Nanobody design against a Vibrionaceae phosphotransferase

A tryptophan on a β-strand marks this site on phosphoenolpyruvate--glycerone phosphotransferase from Vibrionaceae, with helices and loops supplying the surface around it. Nothing was measured experimentally: every structure and binding effect here is a computed prediction.

Target sequence: MNNPISLVIVSHSRLVAQGVADMATQIVTDAVPIAWTGGASDGQLGCNADAIYDAITSVWSPAGVAIFVDMGSTELNSEVAIDMLSPEKAKVVRIIDAPLVEGVIVASYKAVAGGSLKQVELAANELNHAGG

Starting nanobody: ELQLVESGGGLVQAGGSLTVSCAASGRTSNIGAMGWSRQAPGKERELVAGITFNGKTKYADSVKGRFTISRDNAKNTLYLQMNSLKPEDTAMYYCAASYEVSGDLLERDGYNYWGQGTQVTVSG

A model of the two together, with the target as the first chain:
Amino acid sequence: MNNPISLVIVSHSRLVAQGVADMATQIVTDAVPIAWTGGASDGQLGCNADAIYDAITSVWSPAGVAIFVDMGSTELNSEVAIDMLSPEKAKVVRIIDAPLVEGVIVASYKAVAGGSLKQVELAANELNHAGG
Amino acid sequence: ELQLVESGGGLVQAGGSLTVSCAASGRTSNIGAMGWSRQAPGKERELVAGITFNGKTKYADSVKGRFTISRDNAKNTLYLQMNSLKPEDTAMYYCAASYEVSGDLLERDGYNYWGQGTQVTVSG
């Protein structure tokens, strides 16, 4: 396996983010780095840009980082976190427009098969059209 | 199945130093994060240090500057070097690991595998 892309999973709920990460890990096993974050510092629903930044930097890869978000402020805070990266690192980090769970599942299969960031993004984006 | 076994605990005088170790065995490929937690009598377990597979570290404020976490990926061994020990560092020290990396390395729920612990006692 060459240098694989990495996945970052962001949700308002800690348990949702961790659960989706568990599903992805069972698909990719030892091939694809996975990070997750979710919830406010007090354990309630929320989102923390600093934690997203830490998740990104913990698994950053020159091959790319695909970020999956559930809704609303998780996307905005992910954009803030990307802006905290150096321009060199940020240019290979993408927030993927896809449903969180299904998008991560599709991305996991593509990534473990050696898919590029662009291939992963394309496959996950197709889910938005299938739902109609 | 990933298994973690701590060693190196013991009795040490205040101001002294001690290193604890954790040997990982079983399915050790691609452990994304490892950490050290501690539990003092009457207190909840707290993470004091964490480290990712690519070397990023985080420390609790209570130990920052005194403790150093490191891992030897070839030996699948995690270390915690503890310097300038204080009586309040007395605790059972637990090794932790996860294949996924939590965005907060000091979050207990981010670790799925735990060792049995090694006792560190700091006498004044």
């Amino acid at each position: 396996m060459n240098n694989p892309i990495s996945l970052v999973i962001v949700s308002h709920s800690r348990l949702v983010a961790q659960g989706v990460a568990d599903m992805a890990t069972q698909i990719v096993t030892d091939a694809v780095p996975i990070a997750w974050t979710g919830g406010a510092s007090d354990g309630q629903l929320g989102c923390n840009a600093d934690a997203i930044y830490d998740a990104i930097t913990s698994v950053w890869s020159p091959a790319g980082v695909a970020i999956f978000v559930d809704m609303g402020s998780t996307e905005l805070n992910s954009e803030v976190a990307i802006d905290m990266l150096s321009p060199e690192k940020a240019k290979v980090v993408r927030i993927i427009d896809a449903p969180l769970v299904e998008g991560v599942i599709v991305a996991s299969y593509k990534a473990v098969a050696g898919g590029s960031l662009k291939q992963v993004e394309l496959a996950a984006n197709e889910l938005n059209h299938a739902g109609g | 199945e990933l298994q973690l076994v701590e060693s190196g605990g013991g009795l040490v005088q205040a101001g002294g130093s001690l290193t604890v170790s954790c040997a990982a065995s079983g399915r050790t490929s691609n452990i994304g994060a490892m950490g050290w937690s501690r539990q003092a009598p009457g207190k909840e377990r707290e993470l004091v240090a964490g480290i990712t597979f690519n070397g990023k570290t985080k420390y609790a404020d209570s130990v920052k500057g005194r403790f150093t976490i490191s891992r030897d990926n070839a030996k699948n061994t995690l270390y915690l070097q503890m310097n300038s020990l204080k009586p309040e560092d007395t605790a059972m020290y637990y090794c932790a690991a996860s294949y996924e990396v939590s965005g907060d390395l000091l979050e207990r729920d981010g670790y799925n595998y735990w060792g049995q612990g090694t006792q560190v006692t700091v006498s004044g």

Residues are numbered sequentially along each chain, not by an antibody scheme. In the starting model, the binder's CDR3 ran along the target strand carrying W36, CDR2 lay against the target helix around S58, and CDR1 reached target D30.

Round 1 made V101Y and E107K in CDR3, and the modelled interaction became far weaker. Binder V101 had made backbone hydrogen bonds with target I34 and W36 and rested against A35, S58 and V59, while binder E107 formed a salt bridge with target R14. The variant could not be placed reliably. Tyrosine may have been too bulky, or lysine repelled by the arginine.

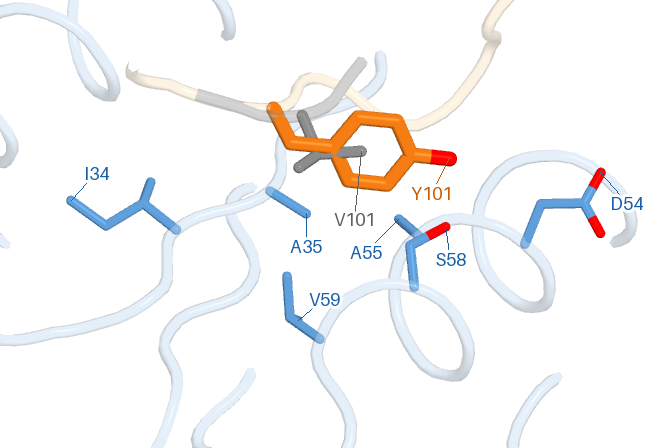
V101Y laid onto the earlier pose, with the old side chain gray, the new one orange and target I34, A35, S58 and V59 blue. Only one of the repeated predictions is pictured each time, with dashes for its possible hydrogen bonds; some don't hold up in repeat predictions, and the text doesn't count them.

Round 2 combined K56D in CDR2 with S102I in CDR3, and predicted binding fell sharply. Binder K56 had formed a salt bridge with target D54 and hydrogen bonds to its backbone and to T57, while binder S102 lay against target W36. No dependable pose emerged. Aspartate would set like charges together, though isoleucine could also be responsible.

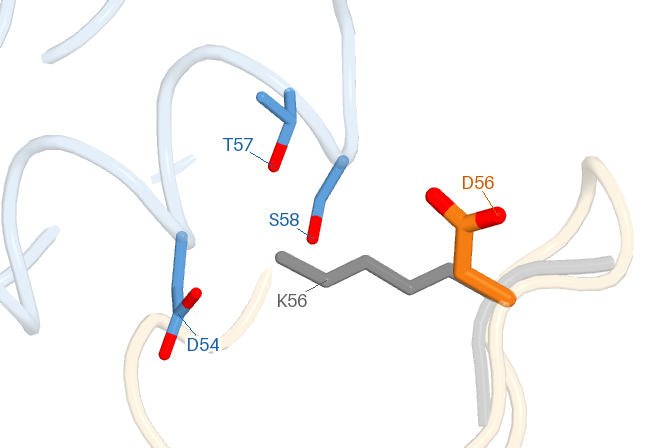
K56D laid onto the earlier pose, beside target D54, T57 and S58.

In round 3, G110K in CDR3 greatly weakened the modelled interaction. The glycine had only grazed target Q18 and W36, and the variant's placement was uncertain, so the contacts explain little. The loop may need glycine's flexibility or small size.

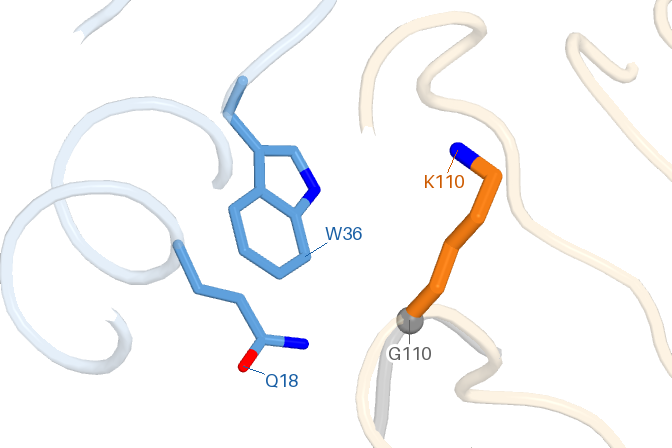
G110K on the earlier pose, with target Q18 and W36.

Round 4 tried K56A alone, which left the predicted interaction much weaker. Alanine cannot make lysine's salt bridge to target D54 or its side-chain hydrogen bonds, and no clear pose remained. Since it adds neither bulk nor charge, the lysine's own contacts probably anchored CDR2.

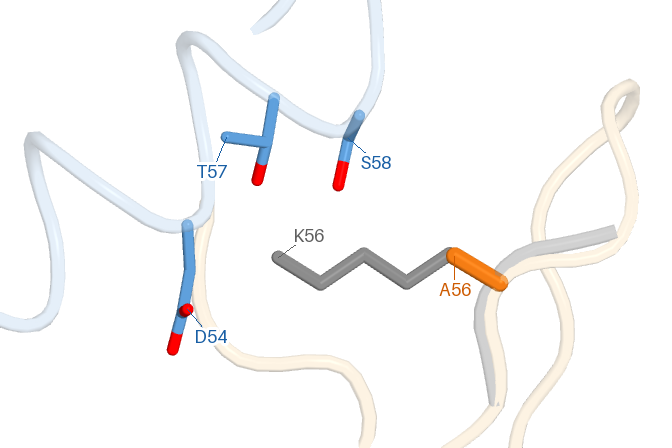
K56A on the earlier pose, near target D54, T57 and S58.

With S102V in round 5, modelled binding dropped steeply. Serine had sat against target W36, whereas the valine variant had no trustworthy placement. A greasier side chain might seem suited to tryptophan, but a branched one apparently did not fit.

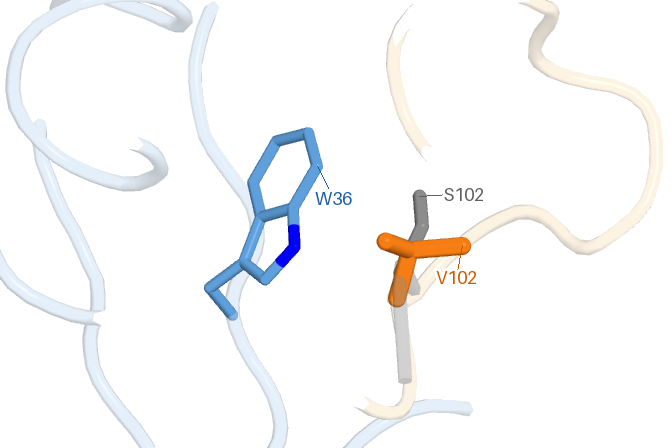
S102V overlaid on the earlier pose, next to target W36.

Round 6 introduced G103L and D109F in CDR3, and the computed interaction was far weaker. Binder G103 had paired its backbone with that of target W36, and binder D109 had a salt bridge to target R14 and a backbone hydrogen bond to Q18. The new pose was unresolved. Crowding at the strand and loss of the charge are both plausible causes.

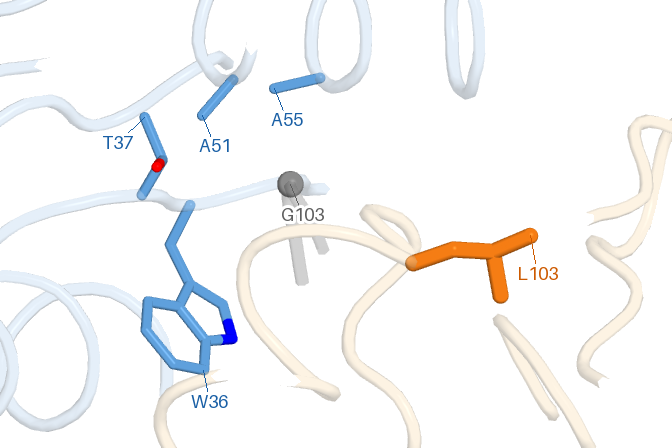
G103L on the earlier pose, among target W36, T37, A51 and A55.

Y99F and E100R, both in CDR3, came in round 7 and cost a great deal of predicted binding. Binder Y99 had only brushed target T25. Binder E100 had lain against target A21, T25 and I34, hydrogen bonding to T25 but sitting near the like charge of D22. Arginine might have complemented that charge, yet gave no reliable pose. It may be too long, although the tyrosine change was not tested separately.

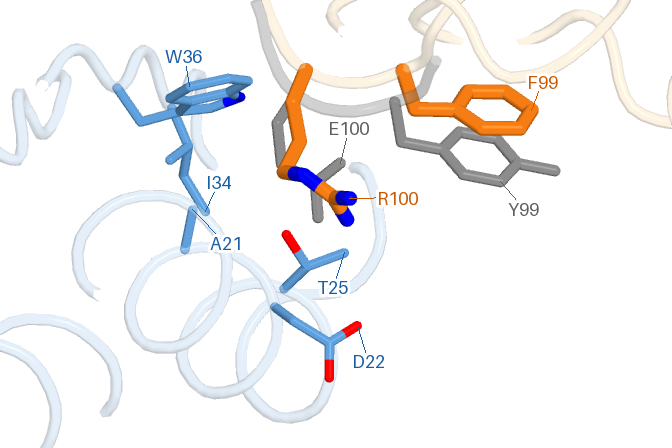
E100R and Y99F with target A21, D22, T25, I34 and W36.

Round 8 made V101A, and the modelled interaction weakened greatly. Alanine can in principle keep valine's backbone hydrogen bonds, but the complex lost its defined arrangement. This suggests that side-chain packing against target A35, S58 and V59 helped hold the strands together.

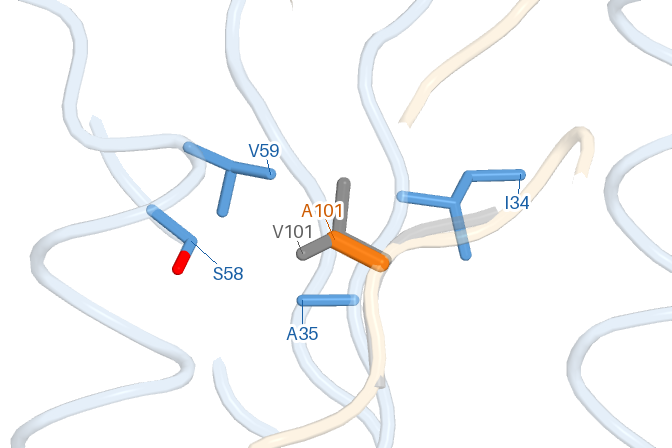
V101A beside target I34, A35, S58 and V59.

Round 9 paired T52H in CDR2 with G103V in CDR3, giving much weaker predicted binding. Binder T52 had rested on target S58, and binder G103 had bonded to the backbone of target W36. Both replacements add bulk, and with no credible pose, either could be at fault.

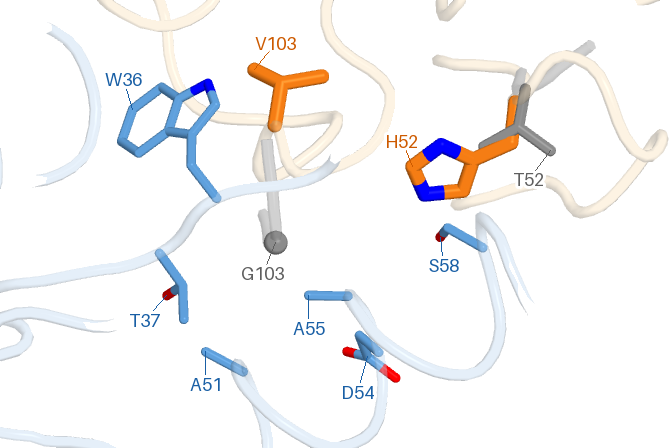
G103V and T52H on the earlier pose, with target W36, T37, A51, D54, A55 and S58.

In round 10, S102L brought a large loss in the modelled interaction. Serine's contact with target W36 gave way to an uncertain pose, as it had with valine and isoleucine. The position probably needs a small side chain, a hydroxyl, or both.

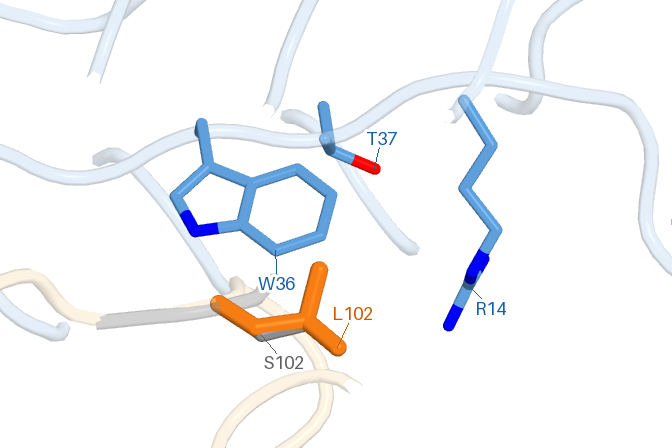
S102L near target R14, W36 and T37.

Round 11 made E100T, and the modelled interaction became far stronger. Threonine kept the packing against target A21, T25 and I34, and hydrogen bonded to W36 instead of T25. It also removed the negative charge near target D22. A compact, neutral, polar residue seems to fill this spot without repulsion. This became the best design so far, replacing the starting sequence.

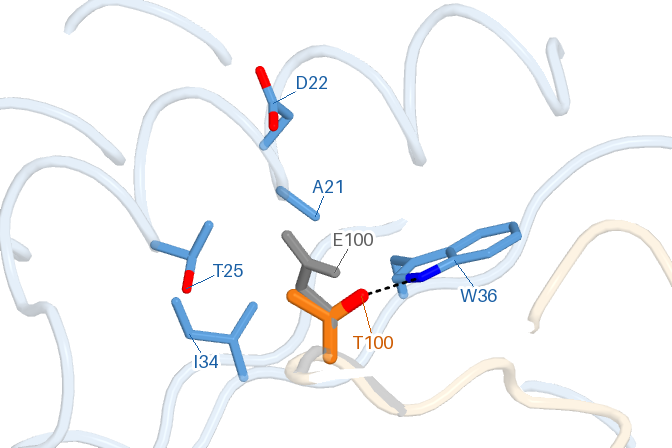
E100T with target A21, D22, T25, I34 and W36.

Round 12 added N54Y in CDR2 and G103F in CDR3 to that design, and predicted binding fell a long way. Binder N54 had hydrogen bonded to the backbone of target T57 and S58, and binder G103 to that of target W36. The variant had no settled pose. An aromatic ring could obstruct either close approach.

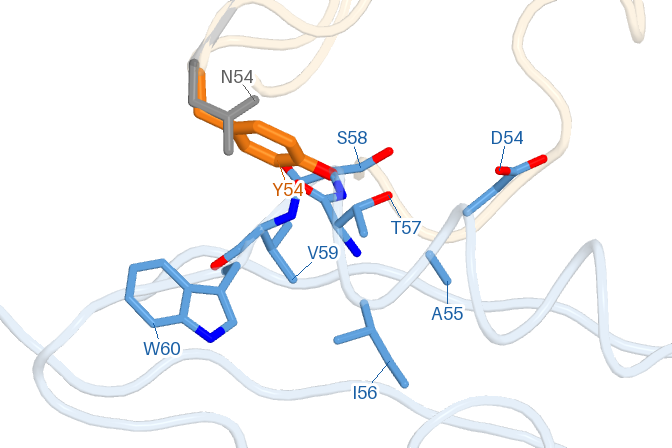
N54Y on the earlier pose, along target D54 through W60.

V101L followed in round 13 and made the computed interaction much weaker. Valine had paired with the target strand while nestling against target A35 and V59, and the leucine variant could not be positioned with confidence. Taken with alanine and tyrosine, this points to a need for valine's particular size and shape.

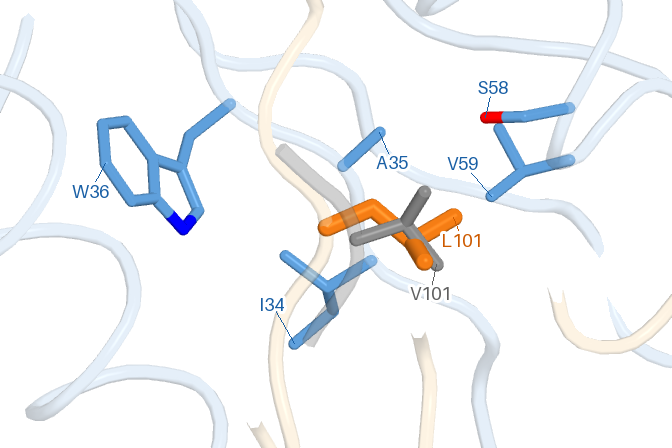
V101L among target I34, A35, W36, S58 and V59.

Round 14 combined F53R in CDR2 with E107D in CDR3, and the modelled interaction grew stronger. Binder F53 had leaned on target P33 and V59, whereas arginine found no consistent partner. Binder E107 had packed and formed a salt bridge with target R14, whereas aspartate only skimmed R14 and W36. These contacts do not explain the gain. Both changes were carried forward.

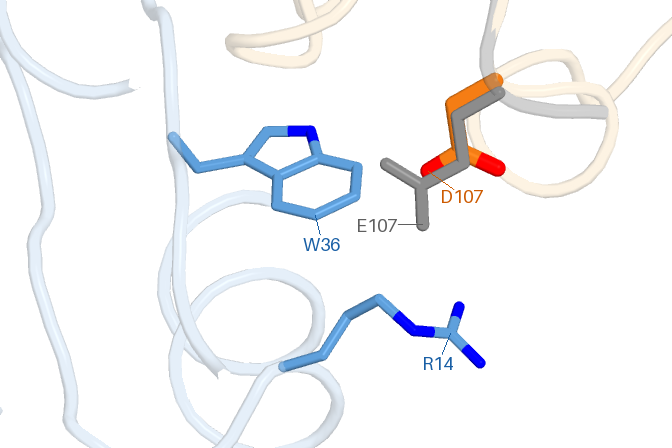
E107D beside target R14 and W36.

In round 15, N30G in CDR1 and T52A in CDR2 strengthened predicted binding. Binder N30 had hydrogen bonded to the backbone of target T29 and lain against D30, which glycine hardly reached. Alanine kept threonine's contact with target S58. Smaller residues may have let the loops settle, since in this model binder R53 bonded to the backbone of target D30 and binder D107 formed a salt bridge with target R14. Both changes were kept, with their separate effects unknown.

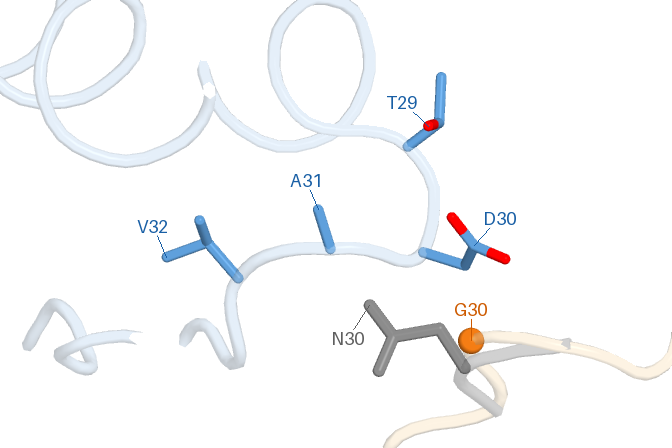
N30G with target T29, D30, A31 and V32.

Round 16 made the reversions G30N and D107E, and the modelled interaction was far weaker than in the best design so far. Asparagine regained packing on target D30, and glutamate kept the salt bridge to target R14. Binder K56 gained packing on target D54, and binder D109 a salt bridge to target R14. However, binder S29 and A52 lost their packing on target D30 and S58 respectively, and binder R53 lost its hydrogen bond. The longer side chains may together have shifted CDR1 and CDR2, and neither was kept.

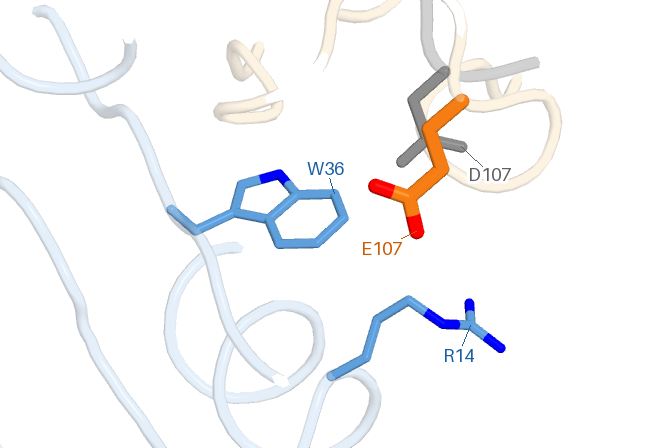
D107E next to target R14 and W36.

The best design overall came from round 15. It carried N30G, T52A, F53R, E100T and E107D, had a confidently modelled interface, and was predicted to bind far more strongly than the start.

Final sequence: ELQLVESGGGLVQAGGSLTVSCAASGRTSGIGAMGWSRQAPGKERELVAGIARNGKTKYADSVKGRFTISRDNAKNTLYLQMNSLKPEDTAMYYCAASYTVSGDLLDRDGYNYWGQGTQVTVSG

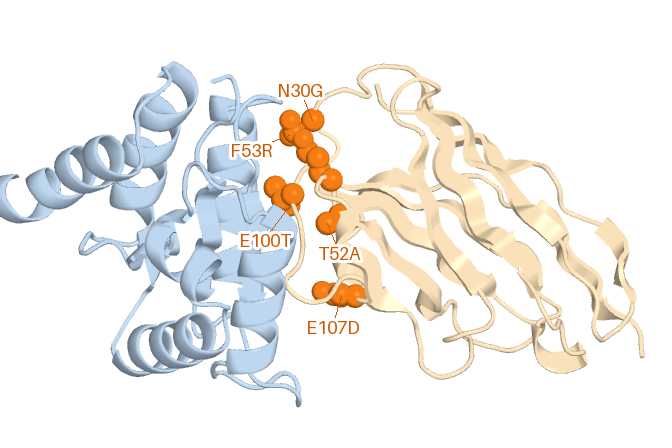
The whole final complex, with the target pale blue, the binder pale orange and side chains that differ from the start as orange spheres.

For this target, the predictions favor a CDR3 that pairs its backbone with target I34 and W36 and keeps its side chains compact. That means a small, neutral, polar residue such as threonine at binder position 100, valine at 101, serine at 102 and glycine at 110. Glycine also looks preferable at 103, though it was only replaced alongside other changes.

Around that core, they favor binder K56 against target D54 and T57, binder N54 bonding to the backbone of target T57 and S58, binder S29 on target D30, and an acidic residue at binder 107 facing target R14. Binder R53 with D107, and G30 with A52, are supported only as pairs. The models argue against larger hydrophobic side chains at binder 101 to 103, trimming the valine, losing the lysine at 56, and long charged residues at 100.